Student: A phenylalanine on a helix, flanked by valines and an alanine, stands out at this site on a truncated acetoin reductase from Streptococcus thermophilus. The binder is a nanobody, and each chain is numbered sequentially, without antibody conventions.

Target: MSKVAIITGAGQGIGFAIAKRLVEDGFRVGVLDYNAETAEKAVAELSADKAFAVVADVSKQAEVAAAFQKVVDHFGDLNVVVNNAGVAPTKPLDTITEEQFQLTFNINVGGVI

Starting nanobody: QVQLVESGGGVVQTGDSLMLSCTVSGHISSNATLGWFRQTPRKQREFVAAILVGFDIPIYGNSVKGRFTVSRDNAKNMVYLRMNSLKPEDTAVYFCAVLDSTSFVTLKAEGWDYWGQGTQVTVSS

Predicted starting complex, target first:
Amino acid sequence: MSKVAIITGAGQGIGFAIAKRLVEDGFRVGVLDYNAETAEKAVAELSADKAFAVVADVSKQAEVAAAFQKVVDHFGDLNVVVNNAGVAPTKPLDTITEEQFQLTFNINVGGVI
Amino acid sequence: QVQLVESGGGVVQTGDSLMLSCTVSGHISSNATLGWFRQTPRKQREFVAAILVGFDIPIYGNSVKGRFTVSRDNAKNMVYLRMNSLKPEDTAVYFCAVLDSTSFVTLKAEGWDYWGQGTQVTVSS
Repeated sequence: MSKVAIITGAGQGIGFAIAKRLVEDGFRVGVLDYNAETAEKAVAELSADKAFAVVADVSKQAEVAAAFQKVVDHFGDLNVVVNNAGVAPTKPLDTITEEQFQLTFNINVGGVI
Repeated sequence: QVQLVESGGGVVQTGDSLMLSCTVSGHISSNATLGWFRQTPRKQREFVAAILVGFDIPIYGNSVKGRFTVSRDNAKNMVYLRMNSLKPEDTAVYFCAVLDSTSFVTLKAEGWDYWGQGTQVTVSS
């Protein structure tokens, strides 16, 4: 059974790259972004049956909780949270990439960490 | 060693409210997940609600969404389940549980590390 991830800030940039790699690895993904249009375009670029757009301002707890609940309602599980939107914008790209790779490598083939 | 003790179960009537409490002792990760499952005879444990502690975000199972609220009191190492608008279908043994992982979450019981003994909730028609 494929795993479910939520990626905050996943409509573009590094967050989208994480979402895309996770879909390529067989995940279903919640693309969480502040901007609805950006999230929907990201989902359209991914596999439509593997991605689901949710909108939230990550500074607003109630919006984030509602978005997480929508992903759980849609996919039926939640296995990984990638808190990309909460990462300091000054982190080097290779450091962020390494964190992304560590998340991916911590997940065993066959869907269990 | 992590230990979980539930309390607050009992017999109530349809439409009533009840609050379950769980005392969590021992050390858990700051990114752990605290949650509640329930089980009826001859069925597997069903996910009820959880808090992703690192994010302070509650998640609910579809059958309880809108009626139940999960919360915690970090100062007292307590997790709570407030159950409103109870139905006979909510009759079950309720278990408090901890998933003590920084990199993995699941709403499936098999993935959880520590469990309480359970407390019975019975909802009469």

How do they meet?

Tutor: Every structure here, and every gain, loss or tie, is a computed estimate rather than a measurement. That phenylalanine is the target's Phe68, covered by the binder's CDR2 residues Leu52, Ile57 and Ile59. Binder Phe55 rests on target Val81 and Asn83, and framework Lys65 forms a salt bridge with target Asp73. CDR3 follows the target loop from Asp77 to Asn79. Replacements are always in the binder, and the partners I name for them belong to the target.

Student: What does Ser103Glu/Phe104Gly do to the starting design?

Tutor: The modelled interaction gets stronger, so this becomes the running best. In CDR3, Phe104 lay against target Asn79 and Ile113, whereas glycine only brushes Asn79, and Glu103 has no steady partner. The pose shifts. Losing the ring may let the loop settle, but the contacts don't explain the gain.

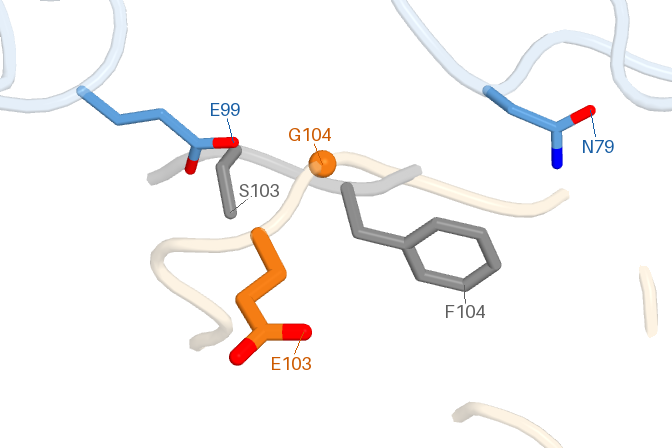
Ser103Glu/Phe104Gly near Asn79 and Glu99, with old side chains gray, new ones orange and target residues blue. These views use one predicted model apiece and draw its polar contacts as dashes; the description keeps to bonds found in a majority of the models.

Student: With those carried forward, what about Phe55Asn/Ile59Val/Leu107Met?

Tutor: The modelled interaction gets much weaker, with no reliable pose. Three hydrophobic contacts are altered together: Phe55 on target Val81, Ile59 on Phe68 and Val72, and Leu107 on Val72 and Asp77. A polar amide and a shorter valine probably cover those surfaces less well.

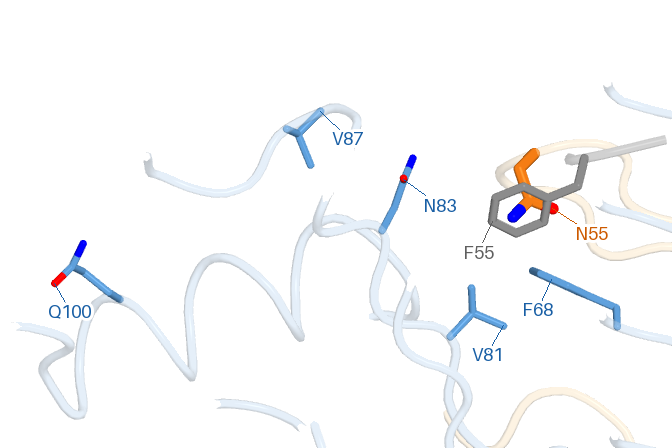
Phe55Asn with target Phe68, Val81, Asn83 and Val87.

Student: And Asn31Ile/Thr102Ser?

Tutor: Predicted binding is about the same, and the running best stays. Ile31 in CDR1 gains packing on target Thr95, while position 102 still lacks a steady partner. As the pose moves, binder Val105 loses its backbone pairing with Asn79 and Leu107 its packing on Asp77, perhaps cancelling the gain.

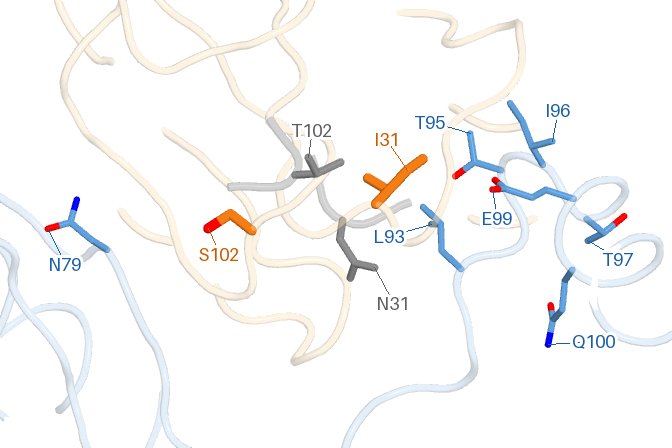
Asn31Ile/Thr102Ser with target Asn79, Thr95 and neighbouring residues.

Student: How does Phe55Asn/Pro58Ser fare?

Tutor: It makes the modelled interaction far weaker. Asn55 makes a backbone hydrogen bond to target Gln61 but gives up the ring's packing on Val81, and binder Leu52 comes off Phe68. Position 58 makes only glancing contact either way, though its proline may brace CDR2.

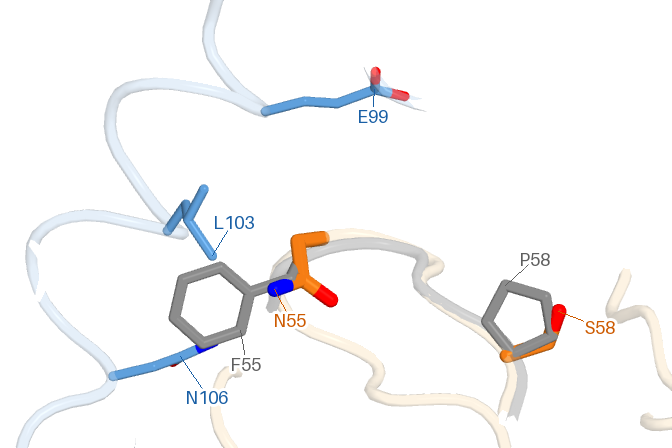
Phe55Asn/Pro58Ser with target Glu99, Leu103 and Asn106.

Student: What happens with Ser30Asp/Pro58Gly/Lys108Ser?

Tutor: The modelled interaction weakens. Position 30 has no steady contact before or after, Gly58 loses proline's light touch on target Ala65, and Ser108 loses lysine's on Asp77. Such faint contacts explain little; a floppier CDR2 or the missing positive charge could contribute.

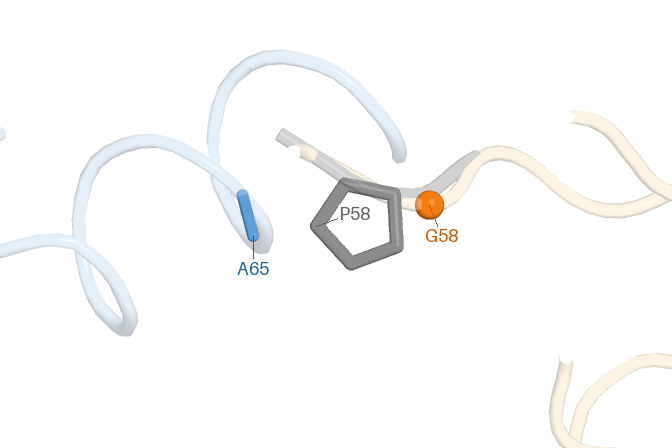
Pro58Gly beside target Ala65.

Student: What about Thr106Leu/Leu107Phe in CDR3?

Tutor: A much weaker modelled interaction results, and the binder can't be placed with confidence. Leucine lacks the hydroxyl of Thr106, which hydrogen-bonded to target Asp77. Phenylalanine adds bulk where Leu107 fitted against Val72 and Asp77, so crowding is plausible too.

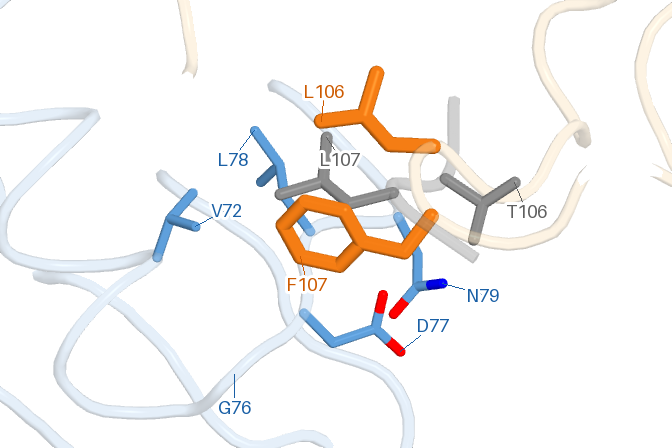
Thr106Leu/Leu107Phe with target Val72 and Gly76 through Asn79.

Student: And Ser30Arg/Asn31Leu/Leu107Ile?

Tutor: The modelled interaction gets far weaker. Arg30 finds no steady partner and Leu31 just grazes target Gln100. Ile107 sits on Gly76 instead of Val72 and Asp77, while binder Val105 switches its backbone pairing from Asn79 to Leu78. CDR3 seems to slip along the target loop.

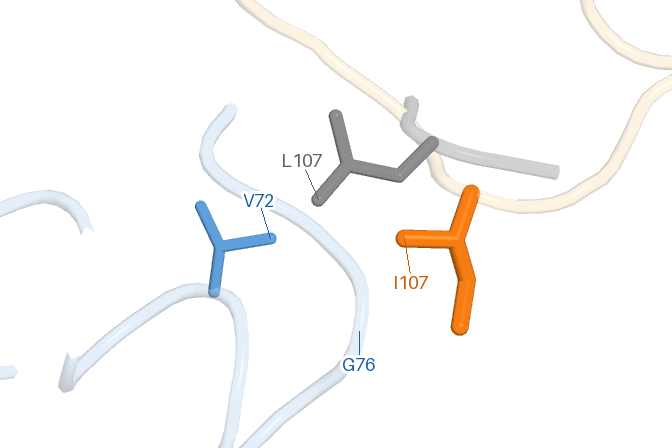
Leu107Ile with target Val72 and Gly76.

Student: What comes of Val53Glu/Phe55His/Thr106Tyr?

Tutor: Modelled binding weakens sharply, leaving no trustworthy pose. Val53 had no steady contact, but histidine puts a more polar ring where Phe55 met target Val81, and tyrosine is far larger than the threonine that bonded to Asp77. Any of the three could be responsible.

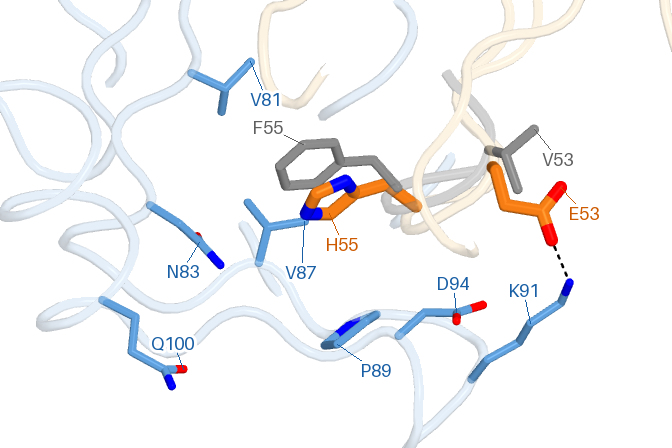
Val53Glu/Phe55His with target Val81, Asn83, Val87 and Pro89.

Student: How about Gly54Ala/Val105Ser/Thr106Val?

Tutor: This strengthens the modelled interaction and becomes the running best. Ser105 gives up valine's contacts with target Leu78 and Asn79 and takes over the hydrogen bond to Asp77. Val106 packs against Leu78 and pairs with its backbone, while binder Gly104 gains a backbone hydrogen bond to Asn79. Ala54 only skims Pro89 and Thr104. The swap plausibly suits the loop, offering a hydroxyl to the acid and a hydrophobic group to the leucine, though no replacement is isolated.

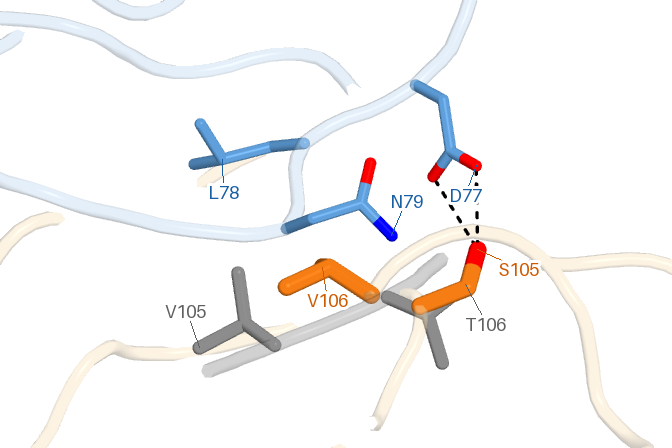
Val105Ser/Thr106Val with target Asp77, Leu78 and Asn79.

Student: Building on that, what does Ser30Leu/Ile59Gly/Val106Ile do?

Tutor: The modelled interaction becomes much weaker, without a dependable pose. Ser30 had no steady partner, but glycine removes the whole side chain that covered target Phe68 and Val72, a likely cost. Isoleucine's extra carbon might also disturb the fit at Leu78.

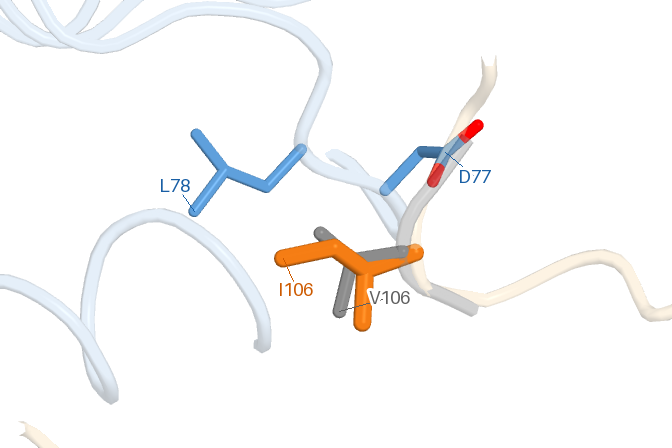
Val106Ile with target Asp77 and Leu78.

Student: And Ser30Ala/Asp56Gly?

Tutor: The modelled interaction is essentially unchanged, so neither is kept. Position 30 still has no steady contact. Gly56 loses aspartate's packing on target Thr90 but keeps the hydrogen bond to Gln61, which uses the binder's backbone and so needs no side chain.

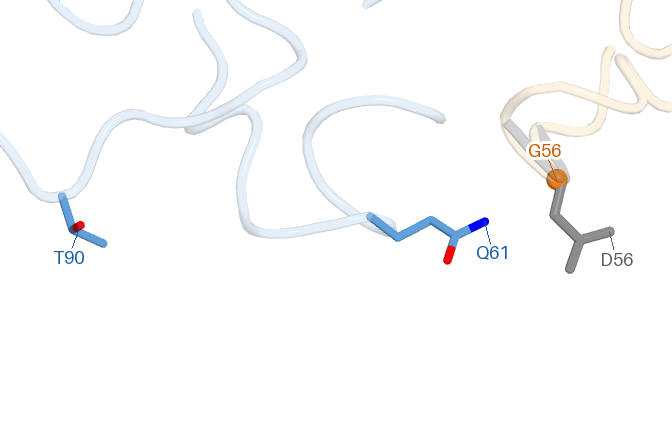
Asp56Gly with target Gln61 and Thr90.

Student: What about Asp56Ser/Ile59Tyr/Lys108Phe?

Tutor: Predicted binding gets far weaker, and no convincing pose emerges. Since position 56 tolerates glycine, I suspect the other two. Tyrosine may be too big for Ile59's place on target Phe68 and Val72, and phenylalanine can't make the salt bridge Lys108 now has with Asp77.

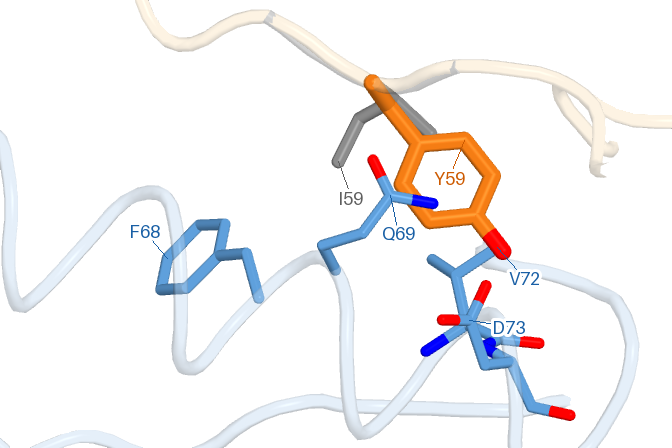
Ile59Tyr with target Phe68, Gln69, Val72 and Asp73.

Student: Where does Thr33Asn/Thr102Pro/Leu107Val lead?

Tutor: To a stronger modelled interaction and a new running best. Asn33 has no steady contact, and Pro102 just reaches target Val112. Val107 stays against Asp77 but drops leucine's backbone bond there and its contact with Val72. In the shifted pose, binder Glu103 packs on target Lys3 and Val80 and makes a backbone hydrogen bond to Asn79, as Gly104 loses its own. Proline may hold CDR3 in a shape that brings the glutamate into play, but that is an inference.

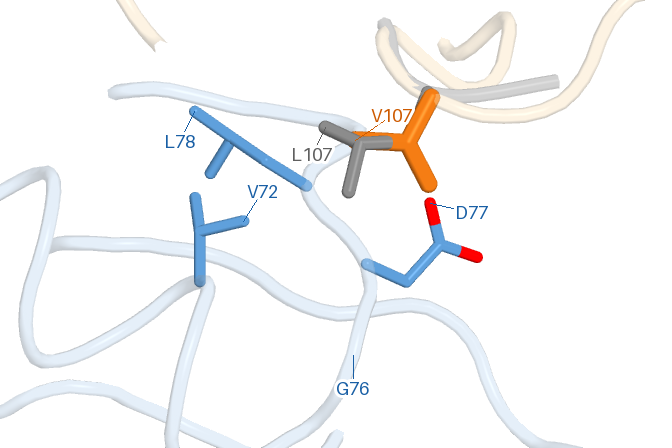
Leu107Val with target Val72, Gly76, Asp77 and Leu78.

Student: From there, how does Ala54Phe/Phe55Met/Val106Pro do?

Tutor: The modelled interaction weakens greatly. Phe54 makes only glancing contacts. Met55 keeps target Val81 and reaches Phe68, but loses Gln61, Asn83 and Val87. Proline has no backbone NH to donate, and Val106's pairing with Leu78 disappears. Binder Glu103 also loses its hold on Lys3, Asn79 and Val80, so both loops are disturbed.

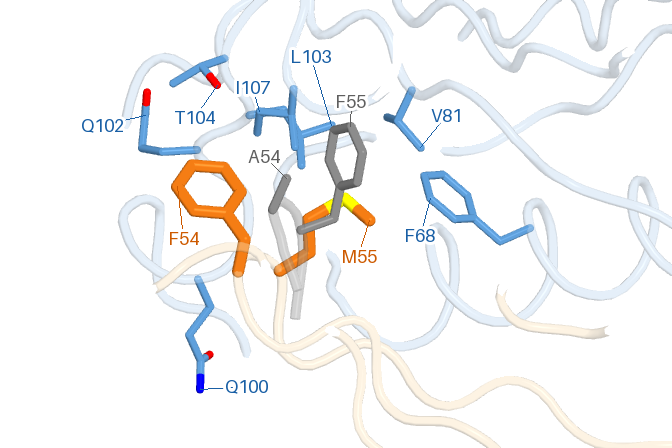
Ala54Phe/Phe55Met with target Phe68, Val81, Leu103 and Thr104.

Student: And Val107His/Lys108Tyr?

Tutor: Much weaker in the model, with no credible pose. Both original residues met target Asp77, valine by packing and lysine through a salt bridge. Two rings add bulk there and remove a dependable positive charge, which probably suits an acidic loop poorly.

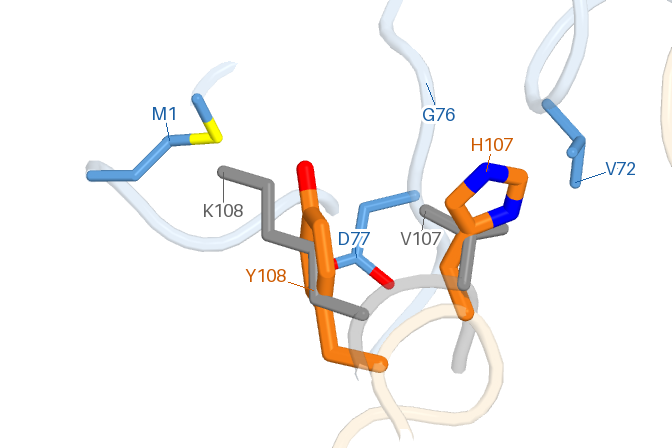
Val107His/Lys108Tyr with target Val72, Gly76 and Asp77.

Student: What does Phe55Val/Glu103Asp change?

Tutor: The modelled interaction holds about level, and the running best stands. Val55 keeps target Asn83 and Val87 but loses Val81 and Gln61, while binder Leu52 gains Leu78. Asp103 packs less than glutamate, yet retains the salt bridge with Lys3 and the backbone bond to Asn79. Apparently a shorter acid can serve, and position 55 needn't be aromatic.

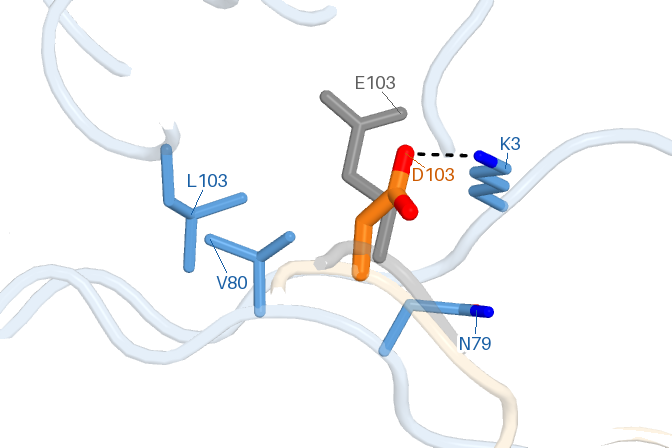
Glu103Asp with target Lys3, Asn79 and Val80.

Student: How about Ile59Leu/Gly104Arg/Val107Glu?

Tutor: The modelled interaction gets considerably weaker. Leu59 still covers target Phe68 and Val72, and Arg104, like glycine, only brushes Leu78 and Asn79. Glu107 gains Val72 and a backbone bond to Asp77, but puts an acid beside an acid, and binder Lys108 loses its salt bridge there. Charge repulsion may outweigh the added contacts.

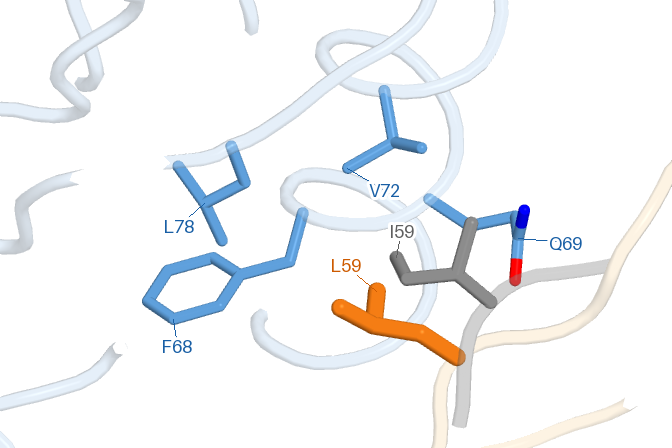
Ile59Leu with target Phe68, Gln69, Val72 and Leu78.

Student: And Ala54Pro/Phe55Trp/Asp100Leu?

Tutor: There is no real change in predicted binding, so these aren't kept. Trp55 preserves phenylalanine's contacts with target Gln61, Val81, Asn83 and Val87, and adds a hydrogen bond to Val87's backbone. Pro54 grazes Pro89 and Thr90, and position 100 has no steady partner. The patch seems to have room for a larger ring, with no net reward here.

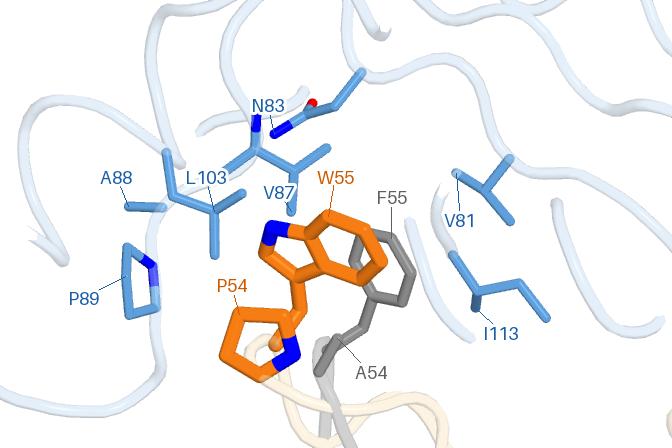
Ala54Pro/Phe55Trp with target Val81, Asn83, Val87 and Pro89.

Student: What about Ile57Phe/Pro102Ser/Gly104Thr?

Tutor: The modelled interaction gets weaker. Phe57 keeps target Val64, Ala65 and Phe68 and adds Gln61. Ser102 loses proline's touch on Val112, and Thr104 stays marginal at Leu78 and Asn79. Binder Glu103 trades its backbone bond to Asn79 for one to Lys3, and Val106 stops packing on Leu78, suggesting that the proline and glycine help shape CDR3.

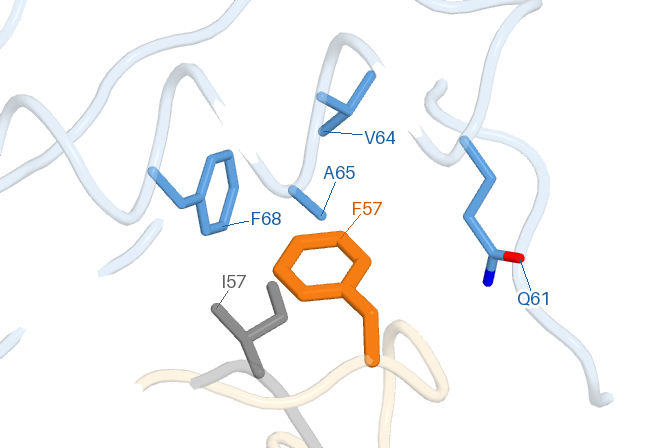
Ile57Phe with target Gln61, Val64, Ala65 and Phe68.

Student: Which design is best overall?

Tutor: The one carrying Thr33Asn/Gly54Ala/Thr102Pro/Ser103Glu/Phe104Gly/Val105Ser/Thr106Val/Leu107Val. Its modelled interaction is far stronger than the starting design's, and its interface is confidently predicted.

Final nanobody: QVQLVESGGGVVQTGDSLMLSCTVSGHISSNANLGWFRQTPRKQREFVAAILVAFDIPIYGNSVKGRFTVSRDNAKNMVYLRMNSLKPEDTAVYFCAVLDSPEGSVVKAEGWDYWGQGTQVTVSS

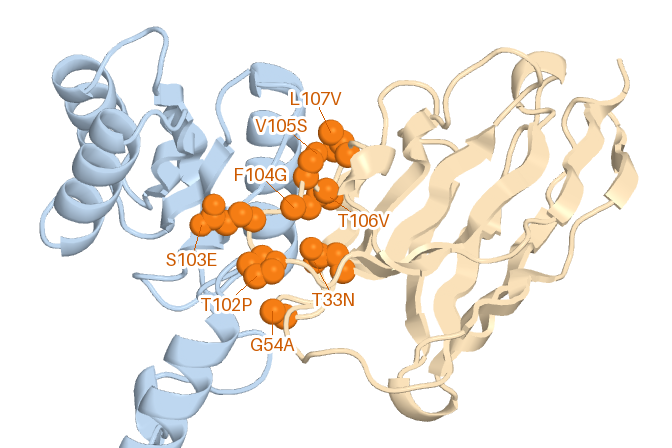
The final complex, with the target pale blue, the binder pale orange and side chains that differ from the start as orange spheres.

Student: So what does this target want from a binder?

Tutor: The predictions favor hydrophobic cover for the target helix around Phe68, from binder Leu52, Ile57 and Ile59, with Lys65 pairing with target Asp73. At binder position 55, phenylalanine, tryptophan or valine can cover target Asn83 and Val87, whereas designs with asparagine, histidine or methionine do poorly.

In CDR3 they favor proline at 102, an acid at 103 for target Lys3, and glycine at 104. Serine at 105 and lysine at 108 engage target Asp77, valine at 106 lies on Leu78 and pairs with its backbone, and a compact valine suits 107.

They disfavor bulky residues at 106 and 107, proline at 106, an acid at 107, and losing Ile59 or Lys108. Because replacements always come in groups, each of these preferences is an inference from whole designs.